# Editing a minibinder against an Azospirillum response regulator

The surface covered by the binder on this Azospirillum two-component system response regulator was formed by two helices and their neighbouring loops. Its middle was largely nonpolar, with serines along one side and charged residues around the rim.

Target sequence: MRPAPASATIAIVEDDPIVRNSLGSLIRSFGYRISLFACAEDFLGSPPEGVGCLISDITMPGMSGLDLQIAVKARMPEMPVLLLTAFPDPRIRDRAMASGARMFLEKPVDPDDLQTILQRILRERDQT

Starting binder, 63 residues: MSKIEEVKKGIEKMSDEERKNLLKTLERMLKSGKYSDDVIINYALQILKWVEERRRERRRRRQ

This is the structural model for those sequences.
């Protein structure tokens, strides 16, 4: 029997408290630890240790998720970033992917798809 | 008032397509046995917020 790996931490940046808490509870049900942030500035000001993946909404007051992706790439280049949007824009998608975002996803994300995506990302990170 | 009442009211306002998709996903979550009632209810609330956000964005882009 193979021992279970230690739980990874997923950071979530989302300004809407209902969406933030819902994503948190969903991702916790996948078996991950979570770290929640109401804005990009709070994440950058106190980035948690041991984060395996960052999930951020794109449209937020203040610093956008695209701005966050750019800052994270400069400071933490190995951090995979998933960007979520309610209304995809091809120009924003192109910028996000060119800046190194791991994925650009349209909301709502199916729970089973999100779990599969996170498993793949964390598996890839463990191999590097 | 309660999360369940909020979900019920939101479902009544959804399009038929949105409602069908939400209910199908909720049924799958229930059948899987992987999620507590709180997780399922919170997911429904998240979808309602995203539907509202999408409608707001469409109105702004048309104006």
């Amino acid at each position: 029997m193979r021992p279970a790996p230690a739980s990874a931490t997923i950071a979530i940046v989302e300004d809407d408290p209902i969406v933030r808490n819902s994503l948190g509870s969903l991702i916790r049900s996948f078996g991950y630890r979570i770290s929640l942030f109401a804005c990009a500035e709070d994440f950058l000001g106190s980035p948690p240790e041991g984060v395996g993946c960052l999930i951020s909404d794109i449209t937020m007051p203040g610093m956008s998720g695209l701005d966050l992706q750019i800052a994270v790439k400069a400071r933490m280049p190995e951090m995979p970033v998933l960007l979520l949007t309610a209304f995809p824009d091809p120009r924003i998608r192109d910028r996000a992917m060119a800046s190194g975002a791991r994925m650009f996803l349209e909301k709502p994300v199916d729970p089973d798809d999100l779990q599969t995506i996170l498993q793949r990302i964390l598996r890839e990170r463990d191999q590097t | 008032m309660s999360k369940i009442e909020e979900v019920k009211k939101g479902i009544e306002k959804m399009s038929d397509e949105e409602r069908k998709n939400l209910l199908k996903t909720l049924e799958r979550m229930l059948k899987s046995g992987k999620y507590s009632d709180d997780v399922i209810i919170n997911y429904a609330l998240q979808i309602l917020k995203w539907v509202e956000e999408r409608r707001r964005e469409r109105r702004r882009r048309r104006q």

All structures, and all gains or losses in binding, were computed rather than measured.

In the starting model, the binder's third helix ran from target Leu26, past Val19 and Pro108, to Phe87. Its second helix and the following loop covered target Pro111 and the flanking Asp110 and Asp112. Each variant was made from the baseline, the best design up to that point, and compared with it. All edited residues belong to the binder.

## Tyr43 to Gln, Glu53 to Gly and Arg61 to Lys

The variant combining Tyr43 to Gln, Glu53 to Gly and Arg61 to Lys was predicted to be a worse binder than the baseline. All three sat on the third helix. Gln43 still met target Pro111 and Lys61 still met target Phe87, but Gly53 gave up the packing against target Ala86 and the salt bridge to Lys107. Binder Arg28 also lost its bridge to target Asp112. Lost charge pairs and glycine's poor helix propensity may have contributed, though no edit could be singled out.

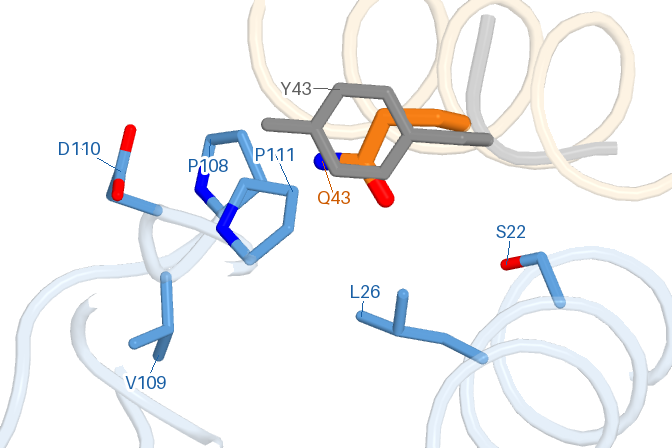
Tyr43 to Gln near target Leu26 and Pro111, with the old side chain gray, the new one orange and target residues blue. Each close-up shows one of several predicted models, with close polar atoms joined by dashes; the description keeps to bonds found in a majority of the models.

## Tyr35 to Phe

Tyr35 to Phe probably left the binder holding the target about as tightly, according to the prediction. Without its hydroxyl, this loop residue lost a hydrogen bond to target Asp112, but the ring stayed against target Leu26 and Phe30. Meanwhile, binder Tyr43 gained a hydrogen bond to the backbone of target Val109. The hydroxyl seemed either dispensable or compensated for, and the starting design remained the baseline.

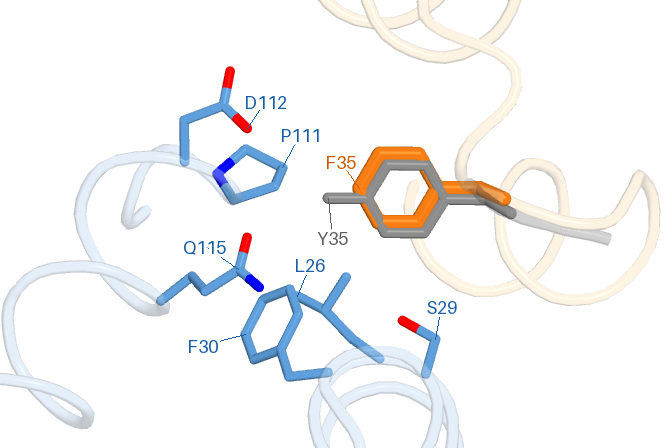
Tyr35 to Phe beside target Leu26, Phe30 and Asp112.

## Lys34 to Leu, Tyr35 to Thr and Tyr43 to Trp

In predicted binding, Lys34 to Leu, Tyr35 to Thr and Tyr43 to Trp together were a large step backward. In the baseline, Lys34 had bonded to target Asp112 and Gln115, Tyr35 had engaged target Leu26, Phe30 and Asp112, and Tyr43 had rested on target Pro111. The variant could not be placed reliably on the target, so there were no new contacts to interpret. Stripping the loop's interactions while enlarging a nearby ring may have been too much at once.

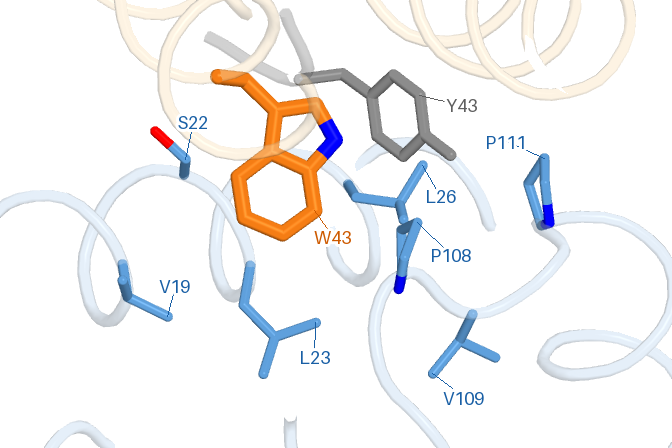
Tyr43 to Trp, with target Leu23, Leu26, Pro108 and Pro111.

## Val39 to Thr and Arg54 to Gln

Following Val39 to Thr and Arg54 to Gln, the complex was predicted to be more stable. Thr39, early in the third helix, lay against target Ser25 and Leu26 just as the similarly shaped valine had. Farther along, Arg54 had only grazed target Ala86 and Lys107, whereas Gln54 hydrogen-bonded to the Ala86 backbone.

That bond, and the removal of a positive charge near a lysine, could explain the gain, although the edits were not separated. It came even though binder Lys49 lost its packing against target Ile18 and Val19, and binder Arg61 left target Phe87. Both edits were carried forward.

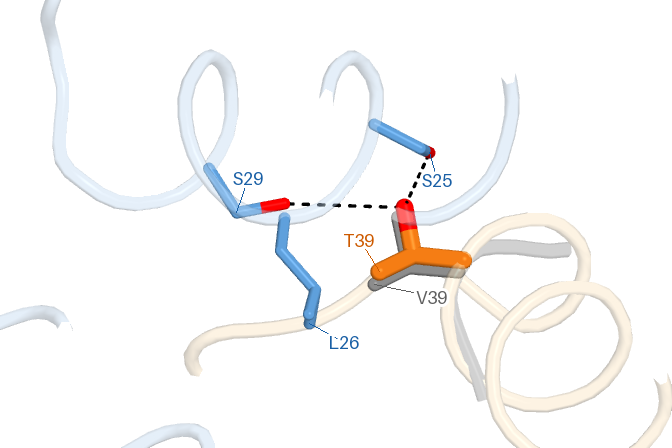
Val39 to Thr beside target Ser25, Leu26 and Ser29.

## Gln46 to Leu

The Gln46 to Leu variant was computed to be a better binder and became the baseline. From the middle of the third helix, glutamine had contacted target Val19 and hydrogen-bonded to Ser22. Leucine gave up that bond, packed against both residues and reached target Leu23 too. A hydrocarbon side chain probably suited this mostly greasy patch better than an amide, which is costly to take out of water.

The neighbours adjusted as well. Binder Asn42 gained a hydrogen bond to target Ser25 and binder Lys49 regained target Ile18, while binder Tyr35, Thr39 and Trp50 lost some interactions.

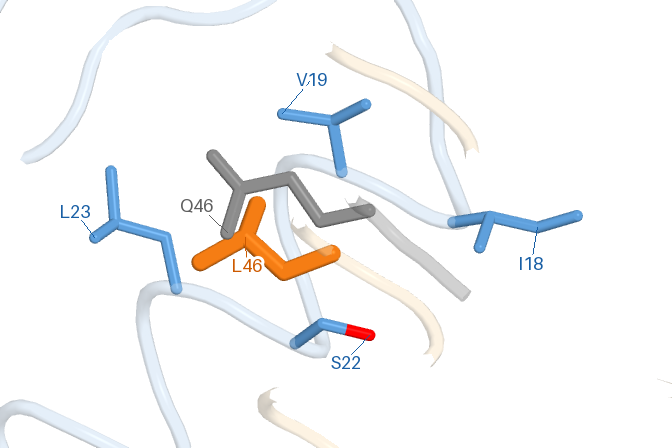
Gln46 to Leu among target Val19, Ser22 and Leu23.

## Lys49 to Phe

Lys49 to Phe left the expected grip on the target about the same. Lysine had formed a salt bridge with target Asp16 while lying along Ile18 and Val19, and phenylalanine packed against all of these without the bridge. Extra nonpolar contact may have roughly repaid the lost charge pair. The baseline kept its lysine.

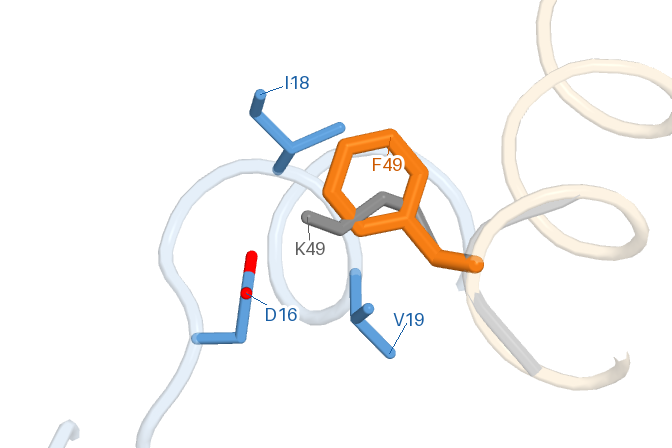
Lys49 to Phe beside target Asp16, Ile18 and Val19.

## Arg28 to Leu, Tyr43 to Leu and Arg61 to Ile

For modelled binding, Arg28 to Leu, Tyr43 to Leu and Arg61 to Ile were a major setback. On the second helix, Leu28 lost the salt bridges to target Asp110 and Asp112 and found no lasting partner. Leu43 still touched target Leu26 and Pro111, and Ile61 target Phe87, but binder Thr39 slipped off target Leu26. The missing bridges were the most visible change, yet a poorer fit from losing the aromatic ring could have mattered as much or more.

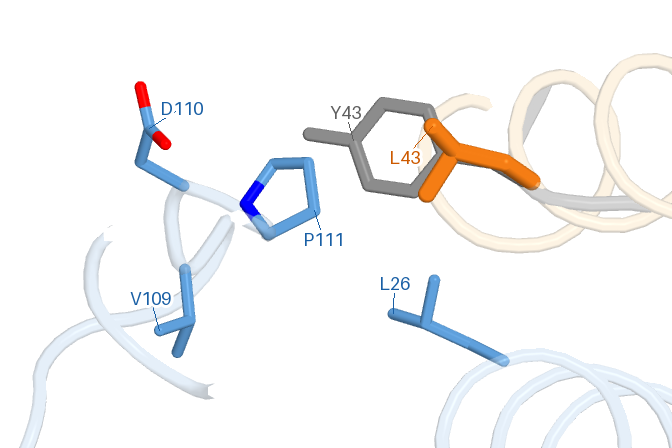
Tyr43 to Leu near target Leu26, Val109 and Pro111.

## Met29 to Gln

After Met29 to Gln, the computed complex was less stable. Methionine had reached from the second helix to pack against target Pro111, which glutamine hardly brushed. The two side chains are similar in length, so the likely problem was polarity: the face of a proline ring offers an amide no hydrogen bond.

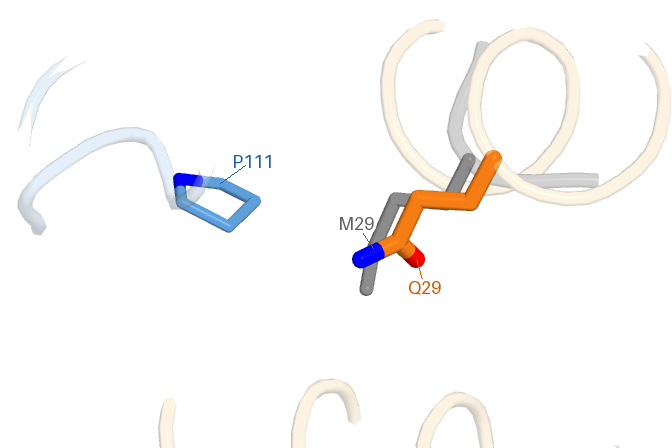
Met29 to Gln beside target Pro111.

## Leu46 to Arg

The Leu46 to Arg variant was predicted to be a far worse binder than the baseline. Leucine had nestled among target Val19, Ser22 and Leu23, and with arginine no trustworthy binding arrangement emerged. Presumably this patch could not accommodate a long, charged side chain.

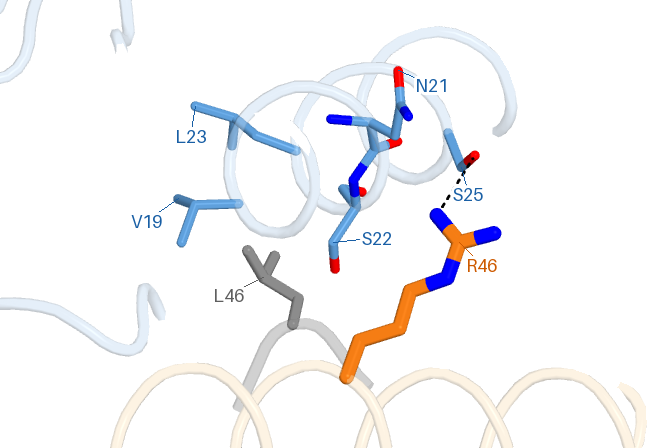
Leu46 to Arg, with target Val19, Ser22 and Leu23.

## Tyr43 to Trp

Tyr43 to Trp, this time alone, was expected to leave the binder attached less tightly. Tryptophan kept the contacts with target Leu26 and Pro111 and added Val109, so the contacts did not explain the loss. The bulkier ring may simply have fitted less comfortably. Tyrosine stayed.

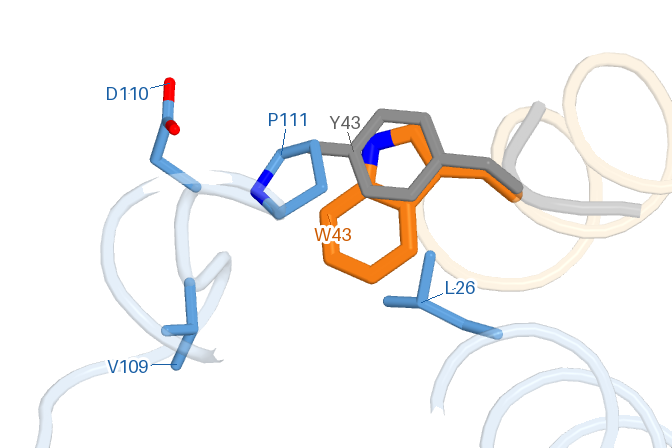
Tyr43 to Trp near target Leu26, Val109 and Pro111.

## Asn42 to Asp

In terms of predicted binding, Asn42 to Asp was an improvement, and it was carried forward. Like asparagine, the aspartate on the third helix touched target Ser25 and hydrogen-bonded to it, but it also packed against Ser22. A carboxylate is a strong acceptor for serine hydroxyls, which may be why it suited this polar edge.

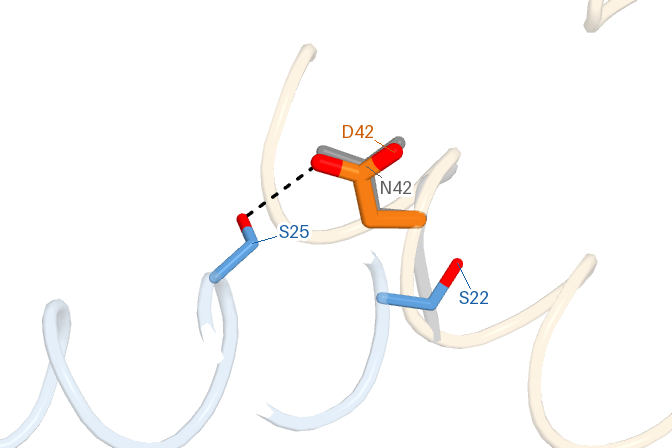
Asn42 to Asp beside target Ser22 and Ser25.

## Tyr43 to Gln and Glu53 to Trp

With Tyr43 to Gln and Glu53 to Trp, the modelled complex was much less stable. Gln43 retained target Pro111, but both it and binder Thr39 lost target Leu26. Trp53 lay against target Thr59 and Ala86, removing a negative charge from beside target Asp57 but sacrificing the salt bridge to Lys107. Either the uncovered leucine or the broken bridge could have been costly, and neither edit was kept.

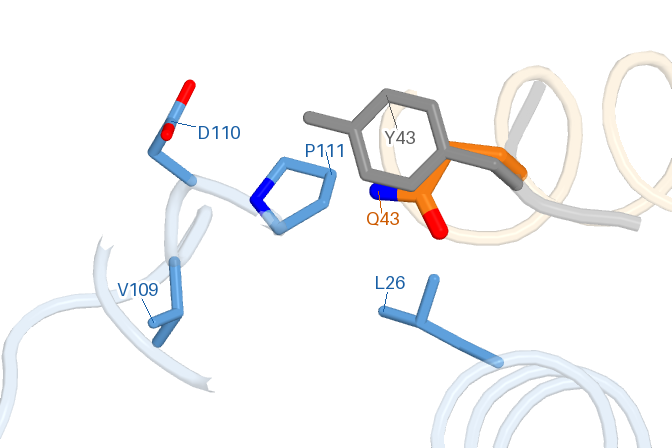
Tyr43 to Gln near target Leu26 and Pro111.

## Thr39 to Val, Ile47 to His and Lys49 to Phe

The variant with Thr39 to Val, Ile47 to His and Lys49 to Phe was a better predicted binder, and all three edits entered the baseline. The restored Val39 kept threonine's contacts with target Leu26 and Ser29, and His47 sat on target Pro108 as isoleucine had. Phe49 again exchanged the salt bridge for packing across target Asp16, Ile18 and Val19. Elsewhere, binder Trp50 lost target Val19 and binder Arg58 lost target Phe87.

These contacts gave no clear reason for the gain. Valine may have matched the leucine better, or the histidine ring the proline. Phe49 had been neutral alone in an earlier baseline, so the credit belonged only to the combination.

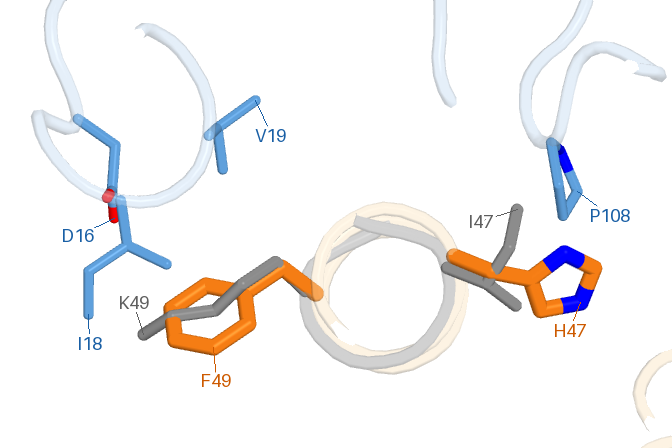
Lys49 to Phe and Ile47 to His, with target Asp16, Ile18, Val19 and Pro108.

## Met29 to Arg

Met29 to Arg was predicted to leave the binder holding on far less tightly. Arginine made no stable contact in place of methionine's with target Pro111, and the binder shifted. Its Thr25 left that proline, its Ile4 moved onto it, and its Arg28 lost the bridges to target Asp110 and Asp112. As with glutamine, a polar side chain seemed a poor substitute at this nonpolar contact.

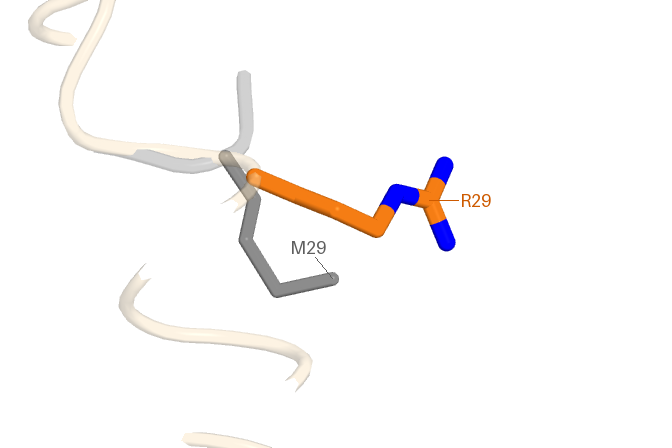
Met29 to Arg, with the old binder superimposed on the new pose.

## Glu6 to Lys

Glu6 to Lys was neither a gain nor a loss in computed binding, and was not adopted. Both side chains, on the first helix, only skimmed target Ile18, so the position was probably too peripheral for a charge reversal to matter.

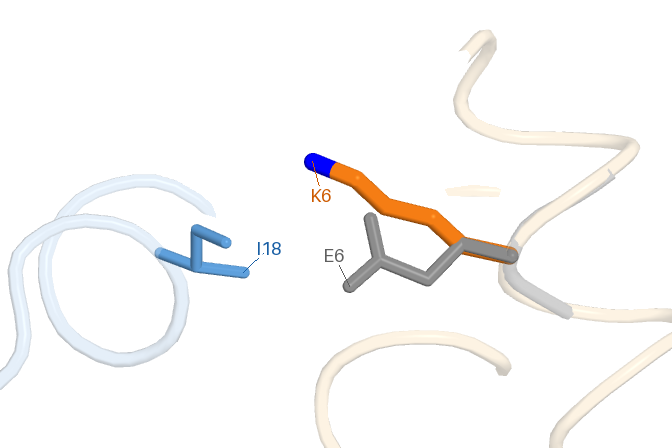
Glu6 to Lys near target Ile18.

## Arg28 to Gln

Following Arg28 to Gln, the predicted complex was about equally stable, and the baseline stood. The salt bridges to target Asp110 and Asp112 disappeared, leaving only a glancing contact with Asp110. Charge pairs at a rim often contribute little, because water competes for both partners. This suggested that lost bridges alone did not explain the large drop in the earlier variant containing Leu28.

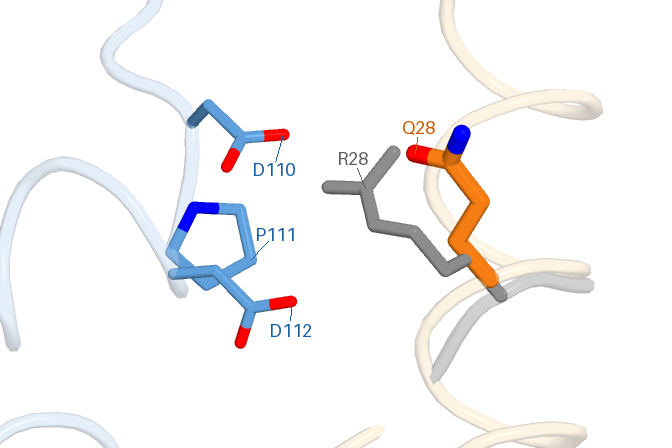
Arg28 to Gln beside target Asp110, Pro111 and Asp112.

## The final design

The best design overall came from the variant with Thr39 to Val, Ile47 to His and Lys49 to Phe. With position 39 back at valine, it differed from the start by Asn42 to Asp, Gln46 to Leu, Ile47 to His, Lys49 to Phe and Arg54 to Gln, all on the third helix. It was predicted to bind far better than the start, with a confidently modelled interface.

Final sequence: MSKIEEVKKGIEKMSDEERKNLLKTLERMLKSGKYSDDVIIDYALLHLFWVEEQRRERRRRRQ

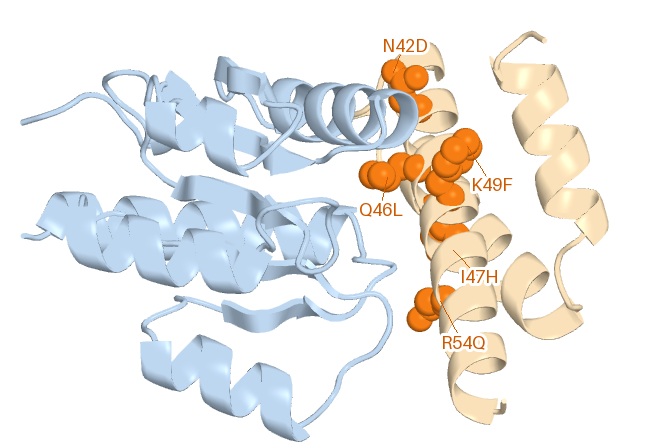
The final complex, with the target pale blue, the binder pale orange and side chains that differ from the start as orange spheres.

## What this target wants from a binder

The predictions favored nonpolar side chains at two binder positions: Leu46 against target Val19 and Leu23, and Met29 against target Pro111. They also favored Tyr43 spanning target Leu26 and Pro111, and Asp42 facing target Ser22 and Ser25. Single edits supported each of these.

Binder Val39, His47, Phe49 and Gln54 were favored only in combinations, and Glu53, paired with target Lys107, was replaced only alongside other edits. Binder Trp50 covered target Leu23 and Lys107 through Val109 but was never varied. The charges at binder positions 6 and 28 and the Tyr35 hydroxyl appeared negotiable.

The predictions argued against arginine at binder position 46, glutamine or arginine at 29, and tryptophan at 43, where every variant lacking tyrosine fared worse. Overall, they favored a close-fitting nonpolar centre, with hydrogen-bonding partners placed at the target's polar edge.